The target is the catalytic domain of a Brevibacillus resolvase/invertase-type recombinase: MVAVFIRTASDDFRKTERQMESYMPHVKNVAHKVYIEIDVKTIDSDRPGLSQLIADIEAGLVNKVICHSAERISRNPVELGKFMQLANQKNVPLVFAE

The starting design is an 80-residue minibinder: QTPKERRVAKELLDIFFEGYRLLRKGELTDRIARRIRRRVKGLDIGKNKDVQRALRSVKTVLLIYEFVKETQEDAKKANQ

Co-folded model of the target and the binder:
Amino acid sequence: MVAVFIRTASDDFRKTERQMESYMPHVKNVAHKVYIEIDVKTIDSDRPGLSQLIADIEAGLVNKVICHSAERISRNPVELGKFMQLANQKNVPLVFAE
Amino acid sequence: QTPKERRVAKELLDIFFEGYRLLRKGELTDRIARRIRRRVKGLDIGKNKDVQRALRSVKTVLLIYEFVKETQEDAKKANQ
Repeated sequence: MVAVFIRTASDDFRKTERQMESYMPHVKNVAHKVYIEIDVKTIDSDRPGLSQLIADIEAGLVNKVICHSAERISRNPVELGKFMQLANQKNVPLVFAE
Repeated sequence: QTPKERRVAKELLDIFFEGYRLLRKGELTDRIARRIRRRVKGLDIGKNKDVQRALRSVKTVLLIYEFVKETQEDAKKANQ
């Protein structure tokens, strides 16, 4: 299953529109599952979308990840590195749609 | 910010959190989206920055929903 990881801030609607448009070529007519995070100042930063994506990769349910950019996954290089290592170990390519 | 503006911003945030929870679970539907739009339309939305930010948060939920709905429907047709 192709995974689409969507992470956006709620304070710039036009940037969100452009992010959605960037995903379209990668998901048009392709079976996929969407993992969603919307950042607001009052929301807990527990990363529920990333956590579910990691679980599904570990379970062998994901064969490709579409995301806008590496920093959307994490701005923390340790966290990002662990994610990329997991994806590599599971033979899951990462596609950056930007 | 006035007490009225605080109440409107809180209502918009309540709408946002419920919509966001349903969106993440894949349980947001056209019926619920229409209810959200009606609740927003019934609010006296002014120019207060906190109210406007909360409004943008609700709009973001709806934008992502329409994208997900469209792409999921297209994927289902292509794989039948």

It meets the target with its first and third helices. On the first, binder F16, F17, Y20 and L23 cover the target's I36, I38, V40 and I43. The third runs from the target's S10 and D11 loop, across a hydrophobic surface including F13, I6, M20 and M24, to H32. All structures and binding effects here come from computer prediction, not laboratory testing. Each variant is made from the running best and compared with it, and mutations always refer to the binder.

Problem. Tell me whether D30E affects binding to the target.

Solution. It doesn't appear to in the prediction. This second-helix position makes no steady target contact with either acidic side chain. The starting design remains the running best.

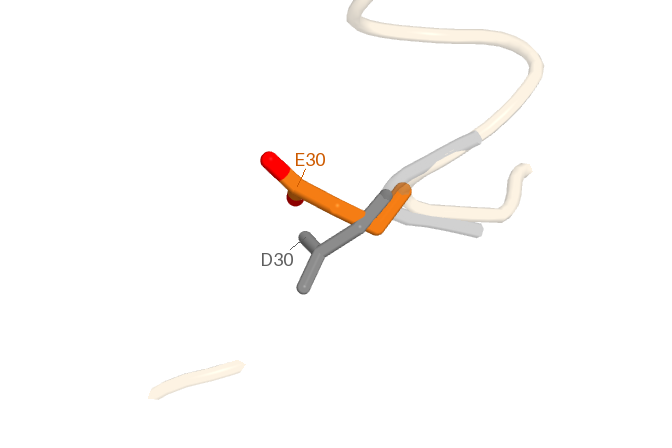
D30E is shown with no target residue close enough to draw; close-ups color old side chains gray, new ones orange and target residues blue. Throughout, dashed lines are the polar contacts of just the one model drawn; a bond that most other predictions lack is treated as absent in the text.

Problem. Does T60V strengthen or weaken the complex?

Solution. Neither, as modelled, so it is set aside. Valine keeps threonine's contact with target I38 and adds F13, while binder S57 loses its hydrogen bond to target S10. The gain and loss may cancel.

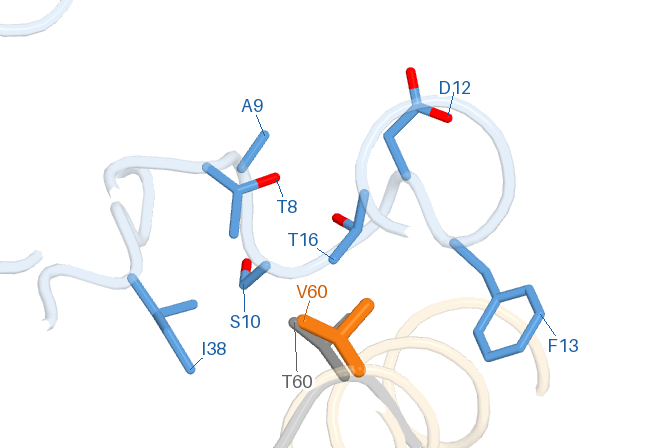
T60V is shown with target S10, F13 and I38.

Problem. Is the variant combining F16H, F17P, R24F and R56K expected to keep, gain or lose binding?

Solution. It is expected to lose a great deal. Binder H16 and F24 retain their predecessors' contacts, but P17 gives up target I43, and K56 lacks arginine's hydrogen bond to the target's D11 backbone. Proline may also disturb the helix, though no single mutation can be blamed.

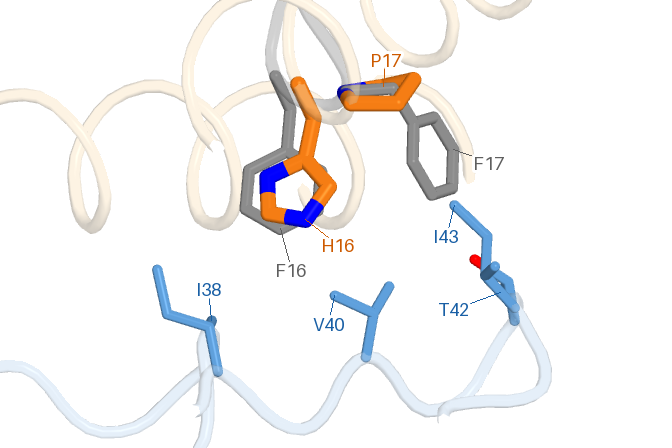
F16H and F17P are shown with target I38, V40 and I43.

Problem. Tell me whether N79S changes binding.

Solution. Predicted binding is about the same, and asparagine stays. It only grazes target N29, V30 and A31, so little seems lost when serine makes no steady contact.

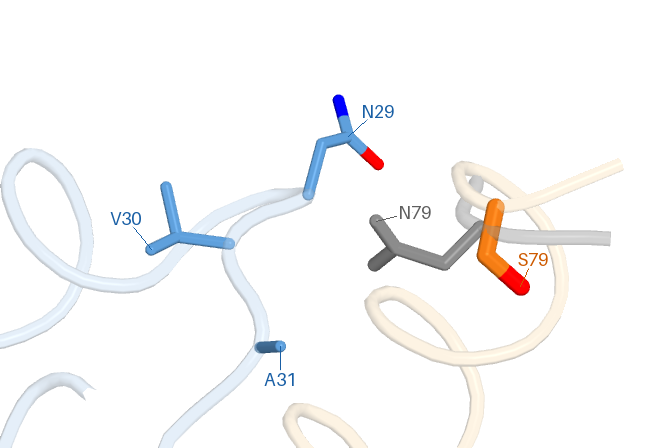
N79S is shown with target N29, V30 and A31.

Problem. Does L63Q tighten or loosen the complex?

Solution. It is predicted to loosen it. Leucine rests against target F13, T16 and E17. Glutamine trades E17 for M20 and hydrogen-bonds to the F13 backbone, but binder R56 and K59 lose their links to target D11 and F13, respectively. A polar amide probably suits this largely nonpolar spot poorly.

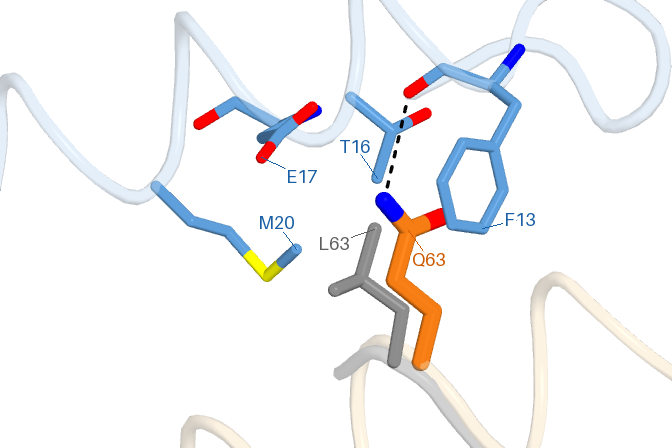
L63Q is shown with target F13, T16, E17 and M20.

Problem. Should we expect I64Y to keep, gain or lose binding?

Solution. We should expect a large loss. Isoleucine nestles against target I6, I36 and I38, whereas the tyrosine variant cannot be placed on the target with confidence. The ring is probably too bulky for this site.

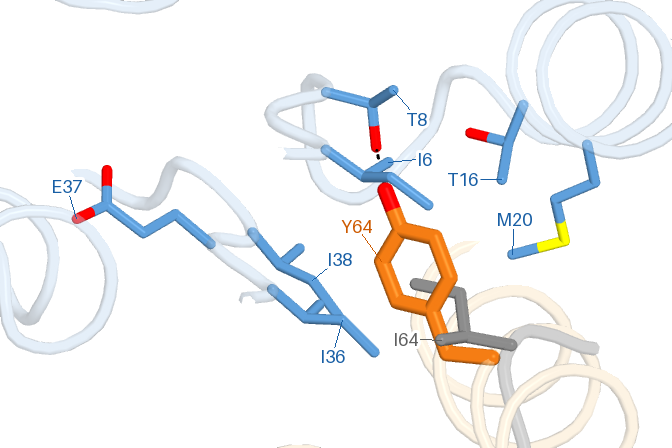
I64Y is shown with target I6, I36 and I38.

Problem. Tell me whether Y20E affects binding.

Solution. It seems to: predicted binding improves, making this the running best. Glutamate still touches target I38 but loses tyrosine's backbone hydrogen bond there and its contact with E37. Elsewhere, binder R53 gains a salt bridge to target D11, and binder T60 moves from target I38 to T16. The benefit may come from this resettling of the third helix.

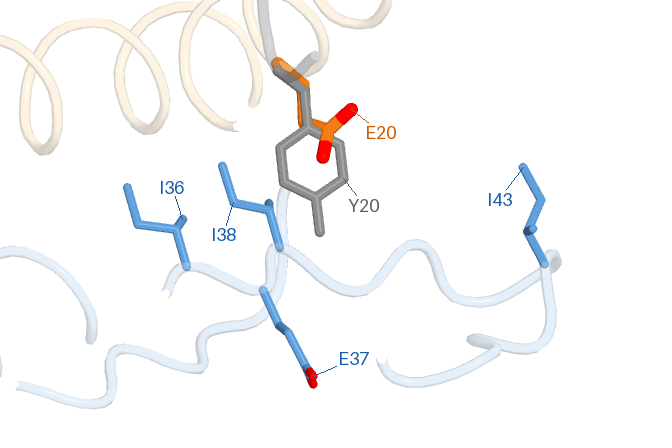
Y20E is shown with target I36, E37 and I38.

Problem. Does L63V strengthen or weaken the complex?

Solution. It strengthens the modelled complex and joins Y20E in the running best. Valine touches the same target residues as leucine, F13, T16 and E17, while binder T60 reaches target S10 and binder R24 regains target P48. A shorter nonpolar side chain may let the helix sit more snugly.

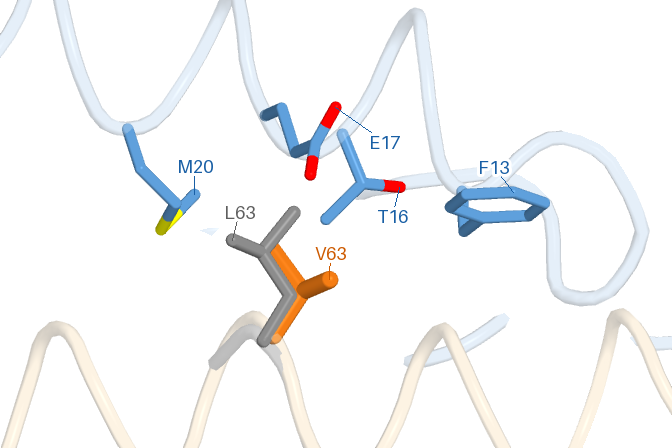
L63V is shown with target F13, T16 and E17.

Problem. Is the F17L variant likely to keep, gain or lose binding?

Solution. It is predicted to lose binding. Phenylalanine reaches target I43, while leucine finds no steady partner, suggesting that an aromatic ring's reach matters here.

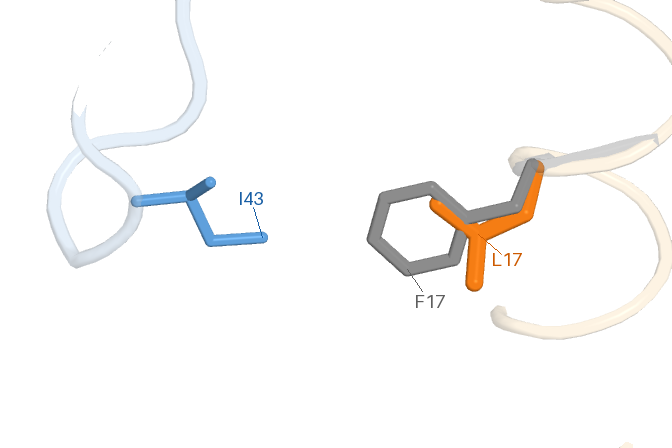
F17L is shown with target I43.

Problem. Tell me whether K59E alters binding.

Solution. It seems to: computed binding weakens. Both side chains lie against target F13, so contacts do not explain the loss. Repulsion from the target's acidic D11, D12 and E17 is one possibility.

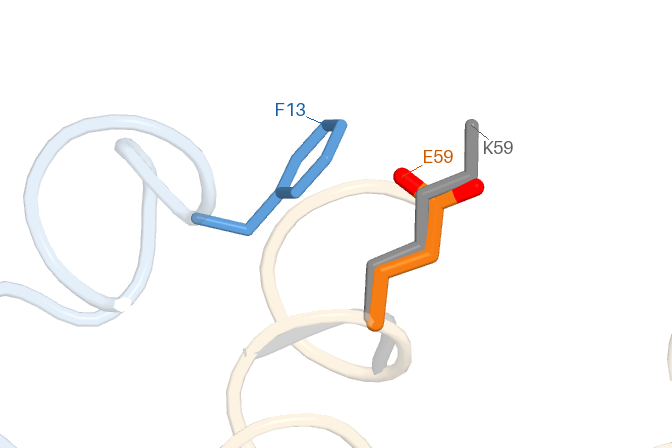
K59E is shown with target F13.

Problem. Do E5D, F17Y, E70K and K77R together strengthen or weaken the complex?

Solution. They are predicted to strengthen it, and all four enter the running best. Binder Y17 leans on target V40 instead of I43, and binder T60 recovers target I38. Binder positions 5 and 77 make no steady contact, and 70 only brushes target M24 before and after. The tyrosine makes the clearest local change, but its contribution is not isolated.

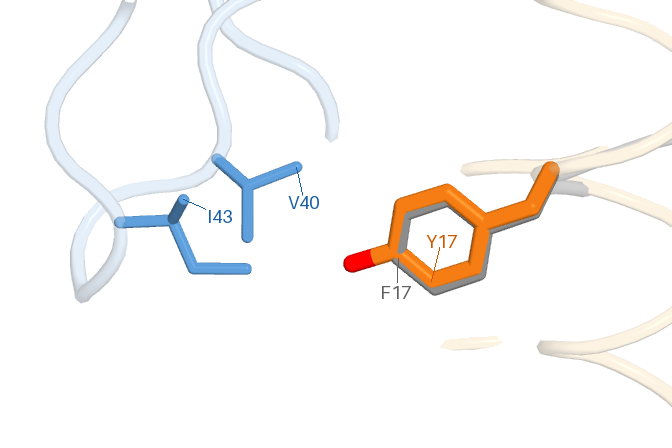
F17Y is shown with target V40 and I43.

Problem. Will a variant with R24N, R53K, V63A and D74W keep, gain or lose binding?

Solution. A heavy loss is predicted. Binder K53 lacks arginine's salt bridge to target D11, and A63 gives up valine's packing against target F13, T16 and E17. Binder N24 moves from target P48 to I36, and W74 finds target K28. These new contacts apparently fail to compensate, though the mutations' separate effects are unknown.

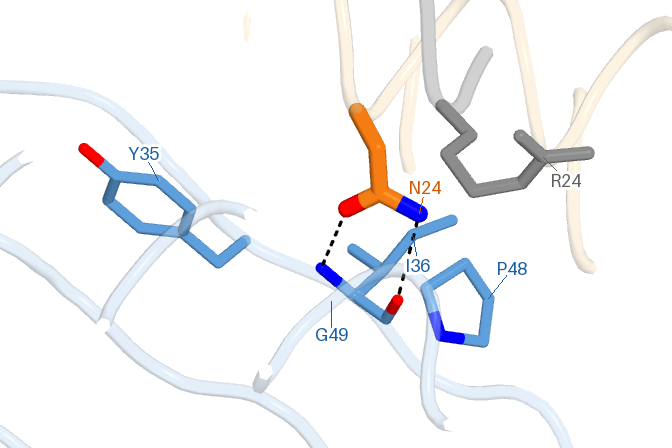
R24N is shown with target I36 and P48.

Problem. Tell me whether K59E affects binding in the current running best.

Solution. It seems to: predicted binding falls sharply. Contact with target F13 again survives, although binder V63 loses target T16. A loss in both backgrounds supports the idea that negative charge is unwelcome here.

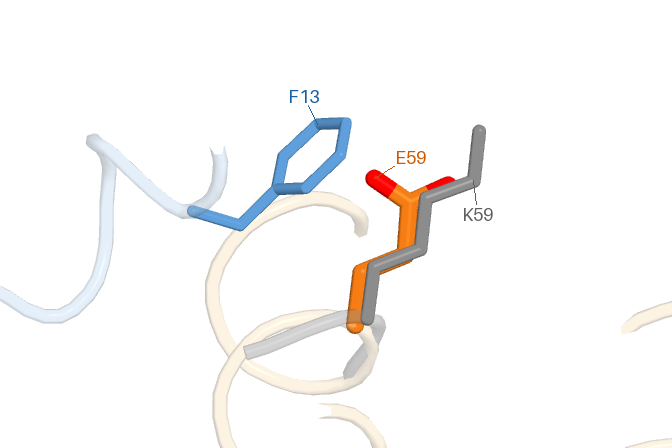
K59E is shown with target F13.

Problem. Does E20R strengthen or weaken the complex?

Solution. It does neither in the prediction, so glutamate stays. Arginine keeps target I38, hydrogen-bonds to its backbone and forms a salt bridge with target D44, but binder R24, S57 and T60 each lose contacts. Since opposite charges fare alike, the earlier gain at position 20 may owe more to removing tyrosine than to adding an acid.

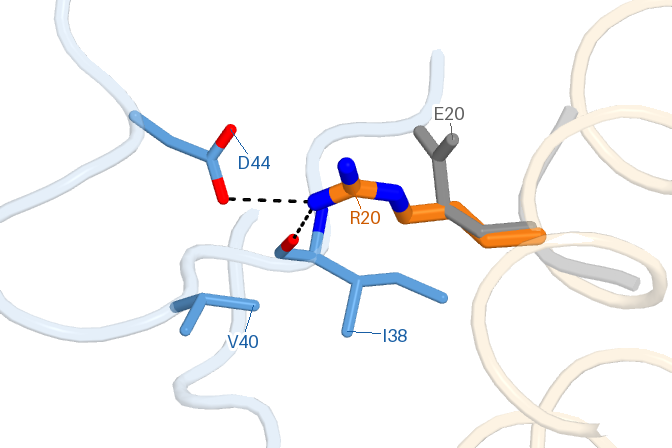
E20R is shown with target I38, V40 and D44.

Problem. Is the variant with A9L, Y17F, T60V and V63L expected to keep, gain or lose binding?

Solution. It is expected to lose much of it. Binder position 9 stays clear of the target, F17 returns to target I43, and L63 keeps valine's partners. Binder V60 touches only target F13, giving up threonine's packing and its hydrogen bond to the target's S10 backbone. That hydroxyl may matter more now than when T60V was neutral, but this variant also undoes the favorable L63V, so the cause is uncertain.

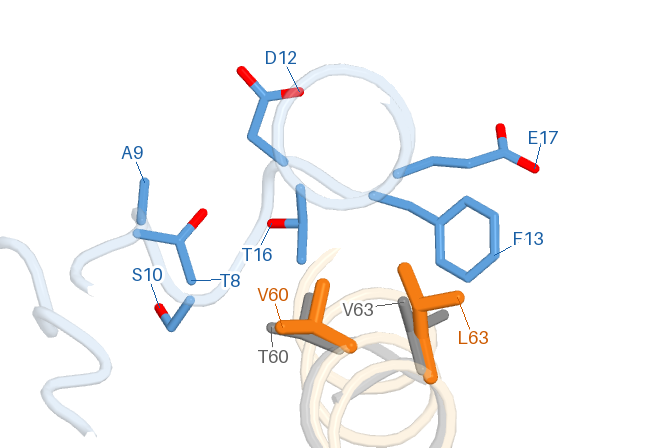
T60V and V63L are shown with target S10, F13, T16 and E17.

Problem. Tell me whether F67L affects binding.

Solution. It seems to: modelled binding weakens greatly. Phenylalanine spans target I6, M20, Y23 and M24, whereas leucine reaches only E17 and M20. The smaller side chain probably leaves this hydrophobic pocket underfilled.

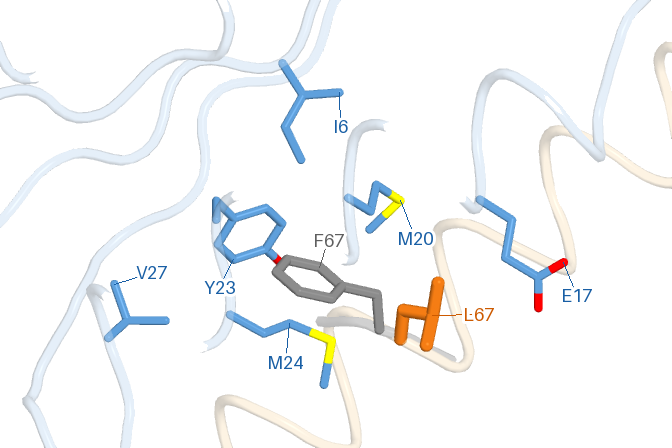
F67L is shown with target I6, M20, Y23 and M24.

Problem. Does S57L strengthen or weaken the complex?

Solution. It weakens the predicted complex severely. Serine sits close to target S10 and hydrogen-bonds to its backbone. Leucine touches target S10 and V40 but loses that bonding, including the link between the two backbones. Its bulk likely pushes the loop away.

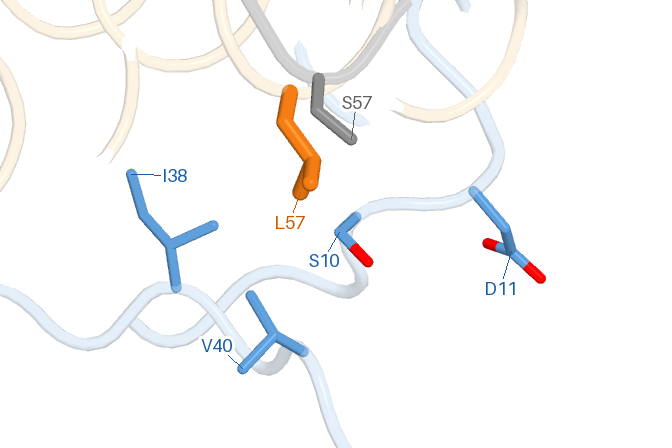
S57L is shown with target S10, D11 and V40.

Problem. Is F67I likely to keep, gain or lose binding?

Solution. A large loss is predicted. Isoleucine touches target E17, M20, Y23 and M24 but, like leucine, misses I6. Hydrophobicity alone seems insufficient without the ring's size and shape.

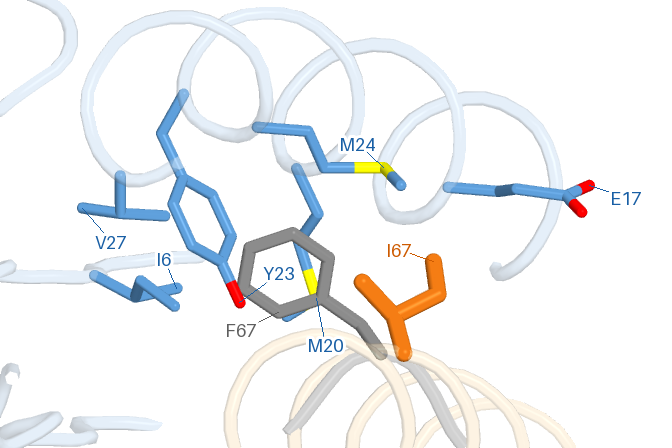
F67I is shown with target I6, M20, Y23 and M24.

The best design overall carries E5D, F17Y, Y20E, L63V, E70K and K77R. It is predicted to bind far better than the start, with a confidently modelled interface.

Its sequence is: QTPKDRRVAKELLDIFYEGERLLRKGELTDRIARRIRRRVKGLDIGKNKDVQRALRSVKTVLVIYEFVKKTQEDAKRANQ

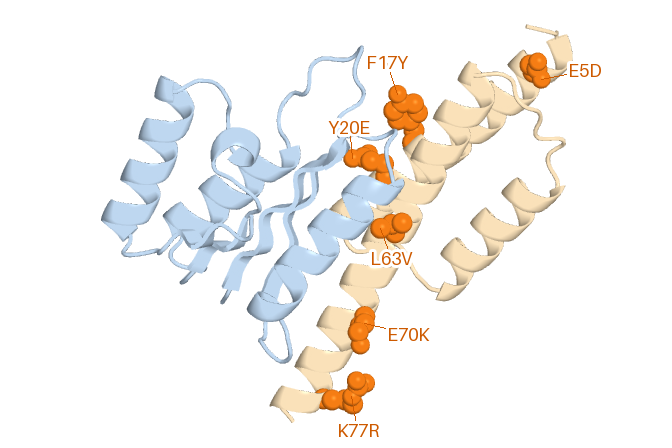
The final complex is shown with the target pale blue, the binder pale orange and side chains that differ from the start as orange spheres.

Against this target, the predictions favor a closely fitted nonpolar core on the binder's third helix: phenylalanine at 67 reaching target I6, isoleucine at 64 against target I6, I36 and I38, and a compact valine at 63 beside target F13 and T16. At the target's S10 and D11 loop, they favor a small hydrogen-bonding serine at binder 57 and lysine over glutamate at 59. The best design also uses R53, R56 and T60 to grip that loop, and T71 and Q72 to hydrogen-bond with target H32, though their individual worth is not established.

On the binder's first helix, the predictions favor an aromatic residue at 17, near target V40 and I43, and a flexible side chain of either charge at 20, beside target I38. They argue against bulk at binder 57 or 64, a polar amide at 63, an acid at 59, and a smaller aliphatic replacement for the ring at 17 or 67.